# Nanobody variants against a MarR family regulator

The target is a MarR family winged helix-turn-helix transcriptional regulator from Pseudomonadota.

Target sequence, possibly a single domain: MDWQRQLNVLLKPLGLTQPQFAILAVCGWLTRDCEQITQHSIANFTGMDRMHISQIVSRLERDGLIEKRIDPQDQRANLLSLSKEGLAQLRIAMPVVEAFDTAFFVKTASRD

Starting nanobody, numbered sequentially along the chain: AVQLQASGGGFVQPGGSLRLSCAASGFTSSIYMMGWFRQAPGKEREFVSAIYRDTGLPYYADSVKGRFTISRDNSKNTVYLQMNSLRAEDTATYYCAAKKSPGIFRPSNFDYWGQGTQVTVSS

Predicted complex (target, then binder):
């Protein structure tokens, strides 16, 4: 788990854990073609447990990074979107994560 | 307490460069990160860049990536912001800020603030 541990170190200054970053990133990806998504959409895309996603989303909403709205066509469901601050924080984090992934895989490839 | 002193603002033409400095004094061992926010008239204060004191890992707002570079000199408790390829939309008062702990890069999470320095980009 060295990759996840090192990634968490890079995300800590931003106030994010790796699962929080992952959910923000998925939200950004899924909403670029569609303006709103559900927790079901995130579960289908990631394969993550629905209760775990719900806990992370609630934490992100509490921190002001994700917004929930009742689906006008299904009042039992919530539509999710990145807030302005959530998108800003994601855009700060994404290049750091991408650079880390690139450097990590270069180092791994040079080992036997 | 920590005191922050920013300097280096001025007038410059589009495409030009400026370098801002922010020196910290006082209880500087409490500083986790130092960085910069900016505020244009009629707009909210927005994040520009920050640097993690321990490793020198830099962070940038999307609007300044590739044009601005943050750096540090820990022996002087000073951070620098090199601003290149300046545009009219970079015109703002620039504020140095420091935070004691990890957190989302919003103004309410920064514990110490310097006086602003004006940067004006105009023909």
């Amino acid at each position: 788990m060295d990759w996840q541990r090192q990634l968490n170190v890079l995300l800590k200054p931003l106030g994010l854990t790796q699962p929080q970053f992952a959910i923000l990133a998925v939200c950004g990806w899924l909403t670029r073609d569609c303006e709103q998504i559900t927790q079901h959409s995130i579960a289908n895309f990631t394969g993550m447990d629905r209760m775990h996603i719900s806990q992370i989303v609630s934490r992100l909403e509490r921190d002001g990074l994700i917004e929930k709205r009742i689906d006008p066509q299904d009042q039992r469901a919530n539509l999710l979107s990145l807030s302005k601050e959530g998108l800003a924080q994601l855009r700060i984090a994404m290049p750091v994560v991408e650079a880390f992934d690139t450097a990590f895989f270069v180092k791994t490839a040079s080992r036997d | 307490a920590v005191q922050l002193q920013a300097s280096g603002g001025g007038f410059v033409q589009p495409g030009g460069s400026l370098r801002l400095s922010c020196a910290a004094s006082g209880f500087t061992s409490s500083i986790y990160m130092m960085g910069w926010f900016r505020q244009a008239p009629g707009k909210e204060r927005e994040f520009v860049s920050a640097i993690y004191r321990d490793t020198g890992l830099p962070y940038y707002a999307d609007s300044v990536k590739g044009r601005f570079t943050i750096s540090r000199d820990n022996s002087k408790n000073t951070v620098y912001l090199q601003m290149n390829s300046l545009r009219a939309e970079d015109t703002a008062t620039y504020y140095c800020a420091a935070k004691k702990s990890p957190g989302i890069f919003r103004p309410s999470n920064f514990d110490y603030w310097g006086q602003g320095t004006q940067v004006t980009v105009s023909s």

Every structure and outcome here is a computational prediction, unconfirmed by experiment.

## R53W/F105L

As a result of R53W/F105L, predicted affinity increases over the starting design. In the binder's CDR3, F105 lies against target P13, L14 and I92. Leucine gives up P13 but keeps the other hydrophobic partners and the backbone hydrogen bond to target Q89, so a smaller aliphatic side chain appears sufficient. Position 53, in CDR2, has no consistent target contact as arginine or tryptophan. Neither edit can be credited alone, and both go forward in the incumbent, the best design so far.

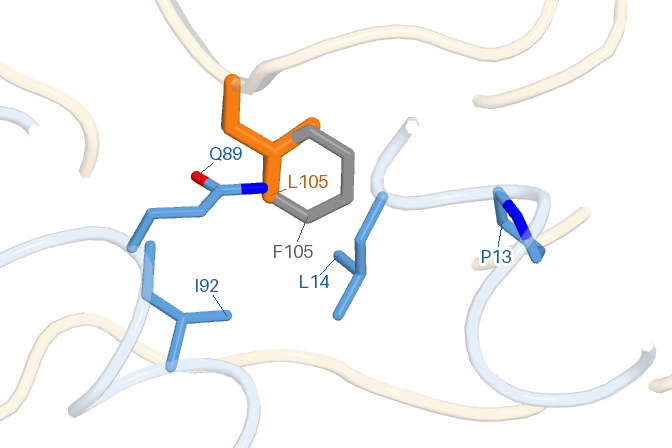
F105L beside target P13, L14, Q89 and I92, with the old side chain gray, the new one orange and target residues blue. Dashes in these pictures mark polar contacts in a single prediction; the text follows the consensus of the predictions, so the two can differ.

## K99M/S101K

Relative to the incumbent, K99M/S101K is predicted to strongly disfavor complex formation. Both positions are in CDR3, where K99 only grazes target P13 and S101 has no regular partner on the target. The mutant cannot be placed reliably, and the sparse original contacts do not explain so large a loss. Neither edit is kept.

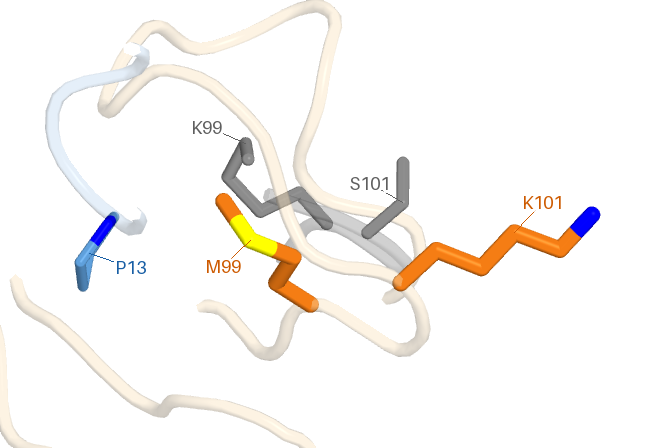
K99M and S101K, shown with target P13.

## L105I/R106S

With L105I/R106S, the binder's modelled hold on the target is much looser. In the incumbent's CDR3, L105 rests on target L14 and I92, while R106 forms a salt bridge with target E85 and a hydrogen bond to the backbone of target D63. Isoleucine branches closer to the main chain, and serine has neither arginine's reach nor its charge. Either could matter, but no dependable complex emerges to inspect, and the incumbent stands.

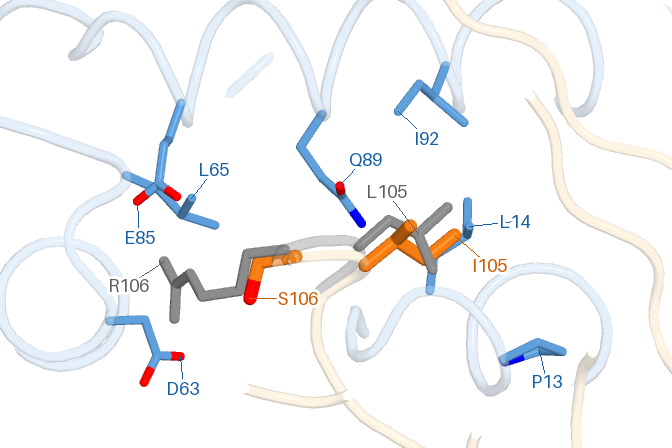
L105I/R106S overlaid on the incumbent's pose, with target L14, D63, E85, Q89 and I92.

## Y32F/G103Y

Computed affinity falls sharply with Y32F/G103Y, and the pair is dropped. Both original residues engage target P13: Y32 from CDR1 by packing against it, and G103 from CDR3 through a hydrogen bond between backbones. Phenylalanine removes only a hydroxyl, whereas tyrosine at 103 adds a whole ring where the chains meet. That makes G103Y the likelier cause, although the edits are confounded and the mutant's placement is uncertain.

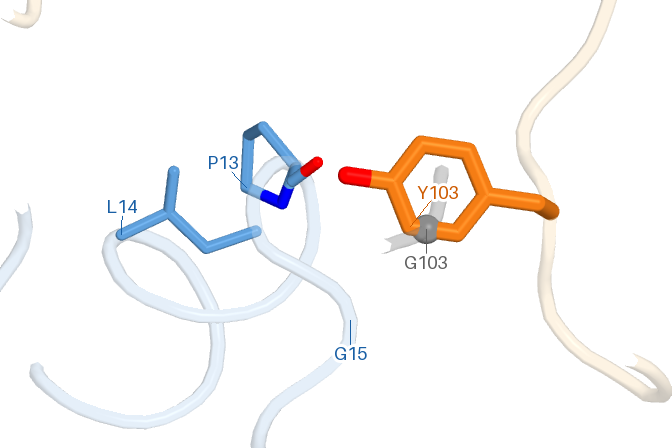
G103Y superimposed on the incumbent's pose, near target P13, L14 and G15.

## K99F/G103Y

Against the incumbent, K99F/G103Y makes the complex far less favorable in the prediction. Aromatic rings replace binder K99, which just brushes target P13, and binder G103, which bonds to that proline's backbone. No convincing binding mode results. Sharing G103Y with the previous mutant adds to the suspicion of crowding at 103, without clearing K99F. Both edits are left behind.

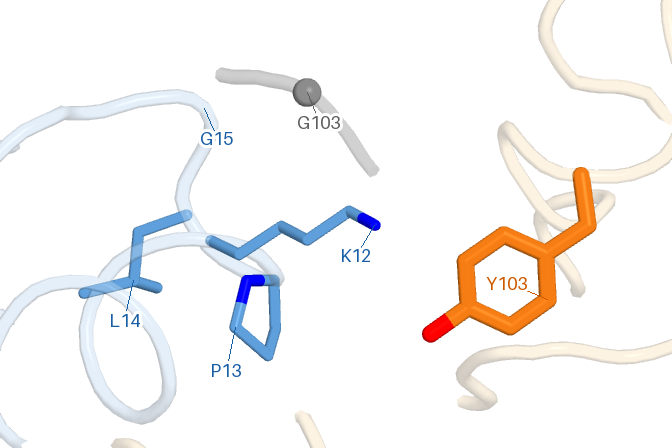
G103Y laid onto the incumbent's pose, with target K12, P13, L14 and G15.

## Y32I

The next edit is Y32I alone, and the predicted grip on the target is far looser. Tyrosine offers target P13 a flat ring, generally a good partner for proline. Isoleucine is also hydrophobic, but it is shorter and β-branched, so it may miss the proline or disturb CDR1. This remains an inference, since the mutant has no trustworthy bound structure. The binder keeps Y32.

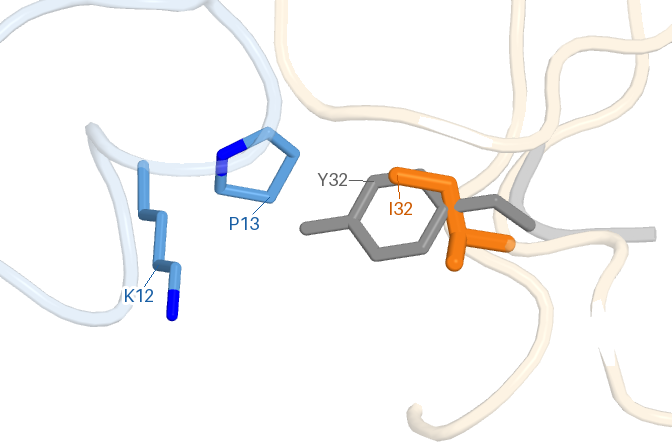
Y32I alongside target K12 and P13.

## P58S/R106H

As a result of P58S/R106H, expected affinity decreases. CDR2 position 58 skims target V96 before and after. The visible change is at binder 106, where histidine loses arginine's hydrogen bond to target D63 and reduces the salt bridge with target E85 to a glancing contact.

Elsewhere, binder E44 pairs with target K84 and binder L57 meets target L10, while binder D62 and P102 leave target R91 and K12, respectively. A short, mostly neutral histidine may suit the acidic patch poorly, but losing proline's rigidity could also cost something. The incumbent is unchanged.

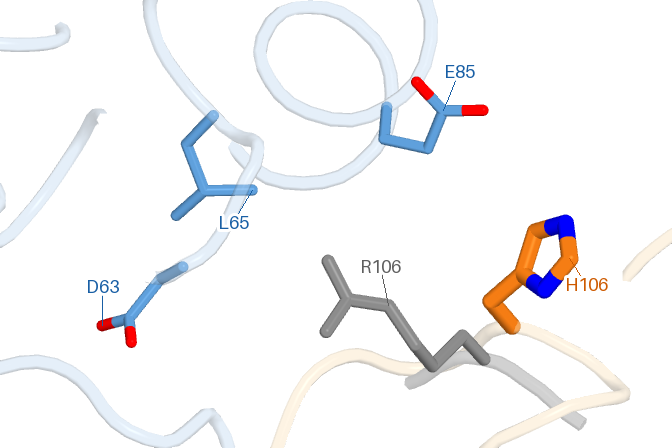
R106H with target D63, L65 and E85.

## G103K/I104T

Compared with the incumbent, G103K/I104T is expected to disfavor association heavily. Binder I104 nestles among target G15, L65 and Q89, and threonine puts a smaller, more polar group there. Next door, lysine adds a long charged chain where binder G103 bonds to target P13. The mutant settles into no reliable orientation, and lost packing cannot be separated from added bulk. Neither edit goes forward.

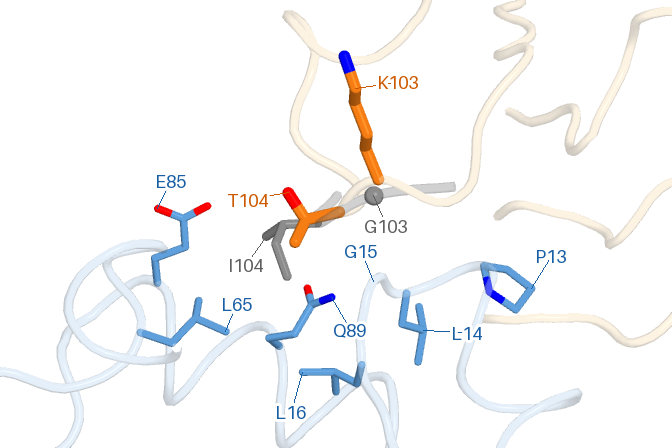
G103K and I104T amid target P13, G15, L16, L65 and Q89.

## G103Y

With G103Y by itself, the computed hold is much looser. This isolates the edit shared by two earlier pairs and shows that it suffices for a large predicted loss, whatever Y32F and K99F do. The bound geometry is unresolved, but the ring plausibly obstructs the approach of CDR3 to target P13, L14 and G15. The binder retains glycine.

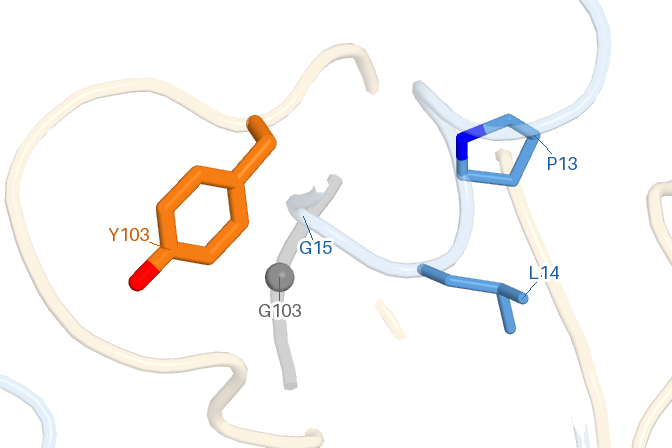
G103Y placed on the incumbent's pose, facing target P13, L14 and G15.

## M33Q/G103W

Predicted affinity drops steeply with M33Q/G103W. M33, in CDR1, leans on target P13, and glutamine makes that position polar. Tryptophan at binder 103 is even larger than tyrosine, so the same crowding may apply. No credible arrangement of the complex is obtained, and the share due to M33Q is unknown. The incumbent carries on.

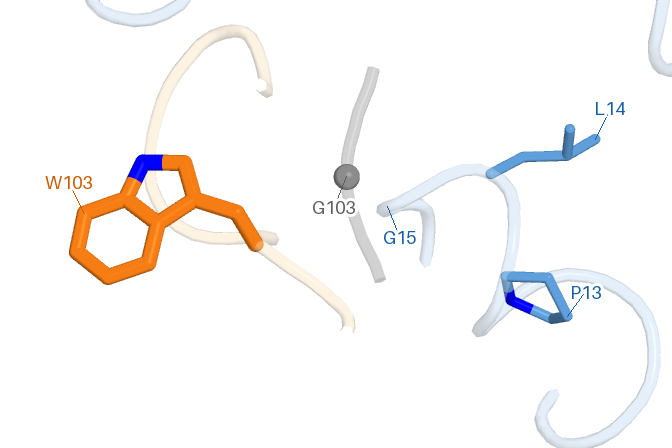
G103W overlaid on the incumbent's pose, beside target P13, L14 and G15.

## Y52L

Relative to the incumbent, Y52L is predicted to favor complex formation. This CDR2 position sits against target P13 with either side chain, so the contact needs neither the ring nor the hydroxyl. Binder I104 also picks up target D63. Leucine may let the loops settle more comfortably around the proline, though the contacts only hint at this. Y52L joins R53W/F105L in the new incumbent.

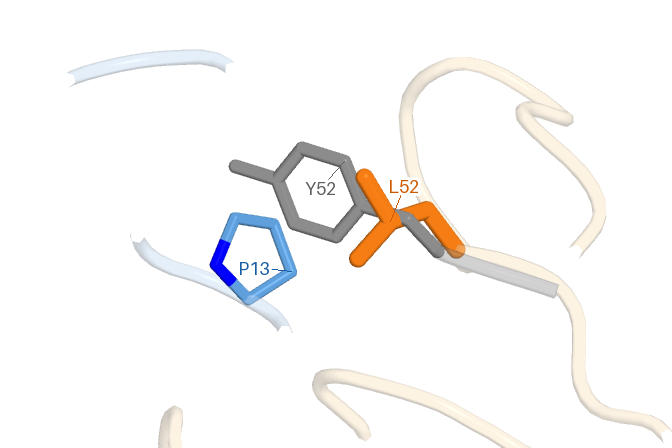
Y52L next to target P13.

## Y32M

For Y32M, the modelled hold is neither tighter nor looser to any clear degree. Methionine preserves the packing on target P13, perhaps because its flexible, unbranched chain reaches where isoleucine cannot. Binder M33 and P102 lose their packing on that proline, while binder K99 hydrogen-bonds to its backbone and binder I104 gains a main-chain hydrogen bond with target L14. The exchanges appear to balance, and Y32 stays.

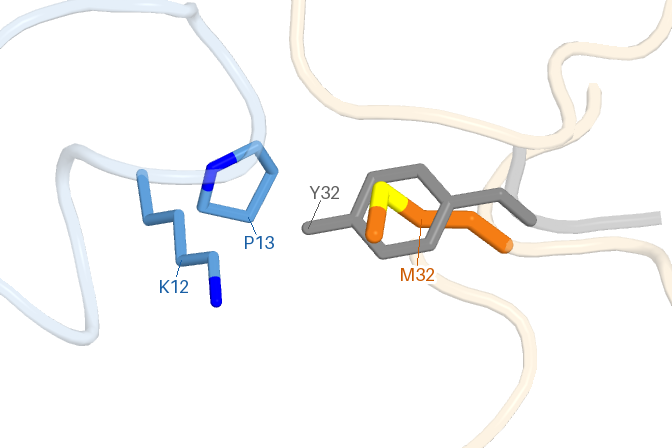
Y32M shown with target K12 and P13.

## R106K

After R106K, predicted affinity holds about level. Lysine loses arginine's salt bridge with target E85 and its hydrogen bond to target D63, which it now only brushes. Binder I104 shifts from target D63 to G15. Those specific arginine bonds therefore look dispensable. A positive charge near the acidic residues may be enough, which would fit the losses with serine and histidine, though each came with another edit. The incumbent keeps R106.

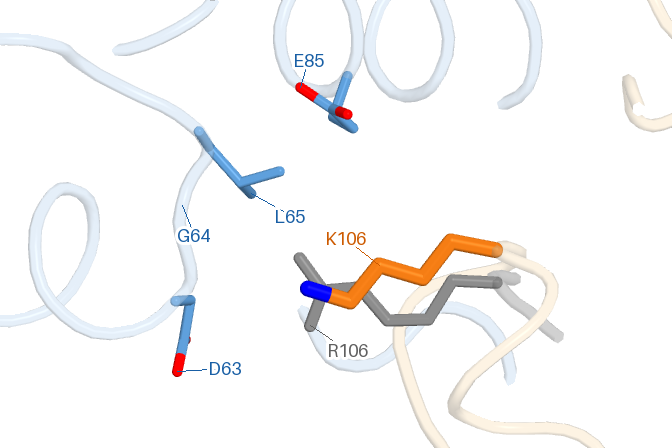
R106K near target D63, G64, L65 and E85.

## L57I

In the prediction, L57I seems to leave complex formation essentially unaffected. L57, in CDR2, makes only a marginal contact with target L10, and isoleucine makes no persistent contact at all. The position appears peripheral, with little riding on which isomer occupies it. The edit is not taken up.

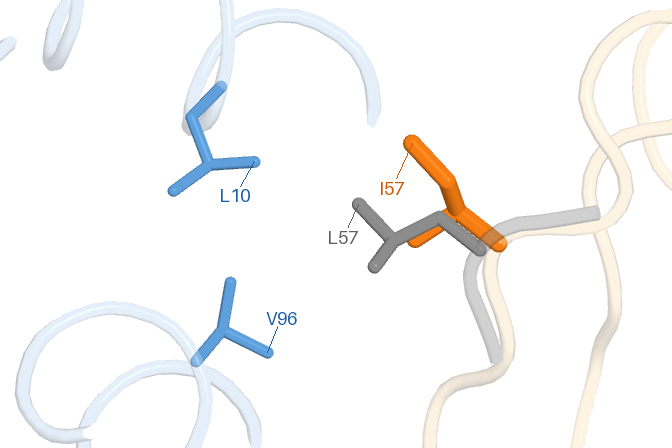
L57I with target L10 and V96.

## L105N

With L105N, the binder's expected grip is far looser. Leucine covers the nonpolar side chains of target L14 and I92. Asparagine is similar in size, but burying its amide there would probably cost hydration with little in return. The mutant cannot be positioned with confidence, yet the tolerance of both phenylalanine and leucine suggests that hydrophobic character matters here. L105 remains.

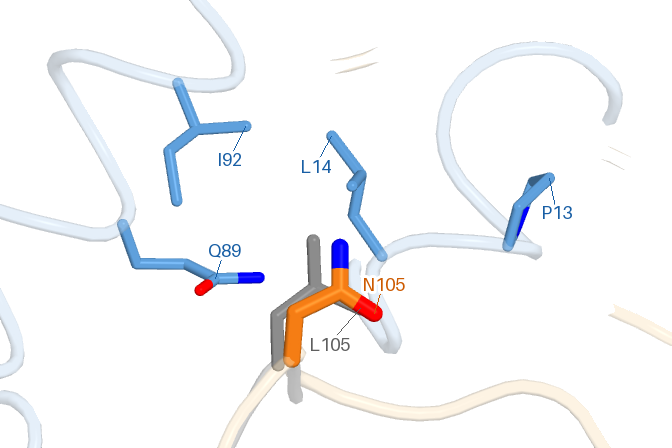
L105N superimposed on the incumbent's pose, among target P13, L14, Q89 and I92.

## G103E

Computed affinity stays about the same with G103E. Glutamate gives up glycine's backbone hydrogen bond and lightly touches target P13, L14 and G15, while binder P102 comes off P13. In possible compensation, binder Y59 and K99 gain hydrogen bonds to the backbones of target L10 and P13, respectively.

Glycine is thus not obligatory, and the trouble with tyrosine may be its rigid bulk. Nor can the G103K/I104T loss be assigned simply to having a side chain at 103. The incumbent keeps G103.

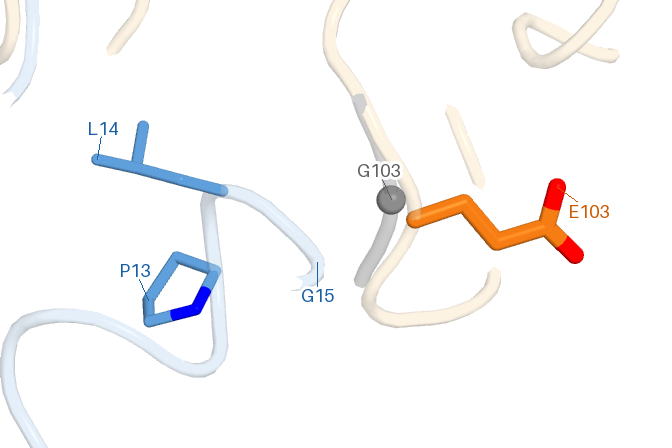
G103E beside target P13, L14 and G15.

## K99A

Compared with the incumbent, K99A is expected to favor the complex. Neither lysine nor alanine makes a lasting target contact in this background, so the effect is probably indirect. Binder I104 trades target D63 for G15 and L16, and framework K65 gains a hydrogen bond to the backbone of target R91. Trimming a long, charged side chain at the base of CDR3 may let the loop seat better. K99A is carried forward.

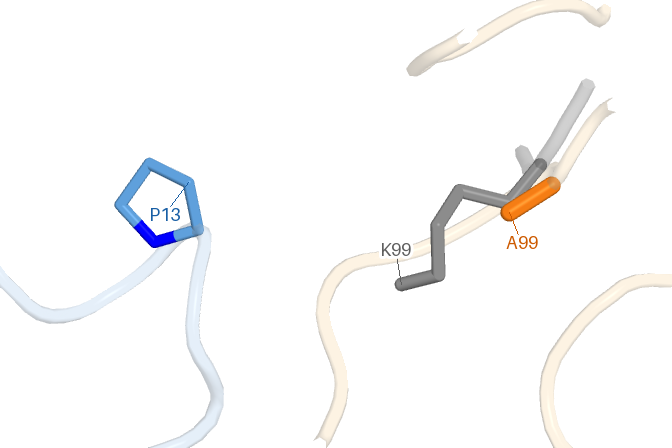
K99A shown with target P13.

## Y32R

With Y32R, the predicted hold on the target is looser. Arginine does not maintain tyrosine's contact with target P13, and neighboring binder M33 loses the proline too. Binder P102 leaves target K12, and binder I104 moves from target G15 back to D63. Since methionine is tolerated, the difficulty is probably arginine's charged tip rather than the missing ring. Y32 is retained.

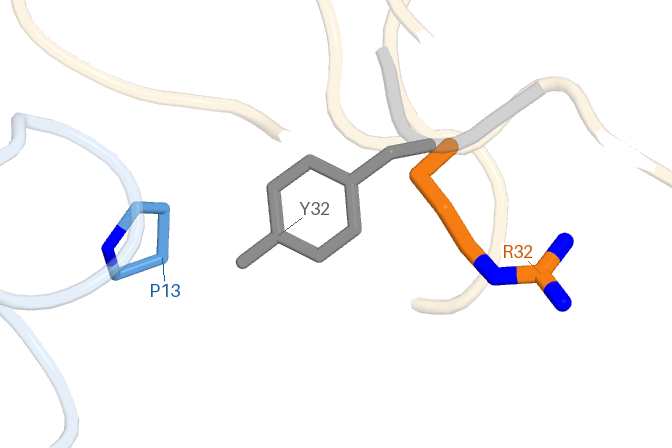
Y32R alongside target P13.

## L52V

As a result of L52V, modelled affinity hardly changes. The shorter valine still reaches target P13. Binder L57 gains packing on target L10 and binder Y59 a hydrogen bond to its backbone, while binder K65 loses its bond to target R91 and binder I104 its contact with target L16. Either aliphatic residue seems adequate, and the incumbent keeps L52.

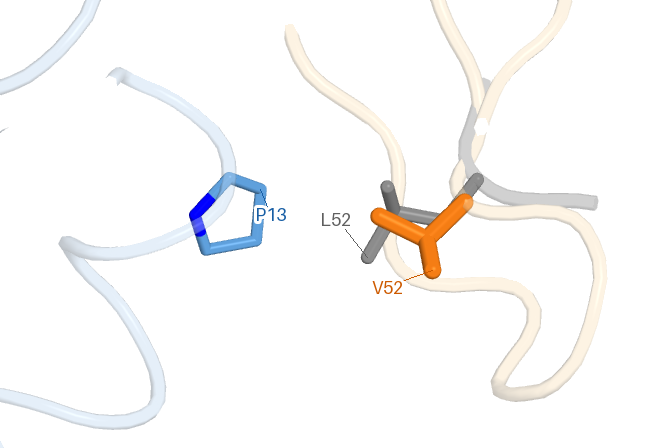
L52V next to target P13.

## The final design and what the target wants

The best design of the series is Y52L/R53W/K99A/F105L. It is predicted to bind far better than the start, and its interface is modelled with confidence.

Final sequence: AVQLQASGGGFVQPGGSLRLSCAASGFTSSIYMMGWFRQAPGKEREFVSAILWDTGLPYYADSVKGRFTISRDNSKNTVYLQMNSLRAEDTATYYCAAAKSPGILRPSNFDYWGQGTQVTVSS

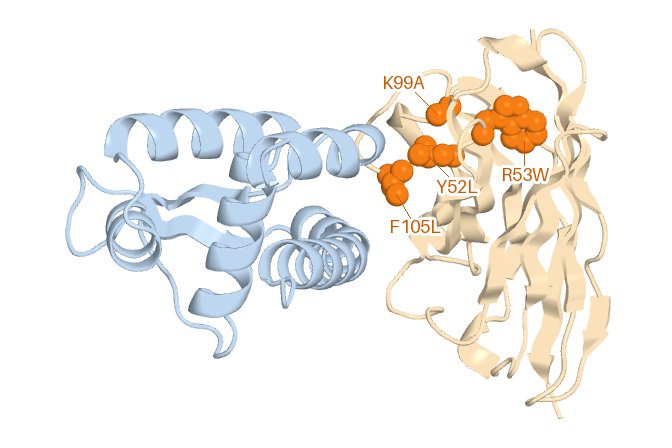
The whole final complex, with the target pale blue, the binder pale orange and the side chains of Y52L/R53W/K99A/F105L as orange spheres.

The predictions favor a largely nonpolar cradle for target P13, built from binder Y32, M33, L52, Y59 and P102. Position 32 accepts tyrosine or methionine, while arginine and especially isoleucine are best avoided. At 52, leucine is preferred to tyrosine, and valine does about as well as leucine.

In CDR3, they favor alanine over lysine at 99, and glycine or glutamate at 103, where tyrosine and probably other large rings should be avoided. Binder 105 needs a hydrophobic side chain such as leucine against target L14 and I92, and asparagine is strongly disfavored. Binder I104 lies against target G15, L16, L65 and Q89, though it is never varied alone. At 106, either arginine or lysine suits the acidic patch of target D63 and E85.

Binder F47, Y59, D62 and K65 complete the interface along the target helix from R91 to V96, with their preferences untested. Overall, the predictions favor keeping the hydrophobic contacts around target P13, L14 and I92, leaving CDR3 room to approach the target backbone, and placing a positive charge beside the acidic patch.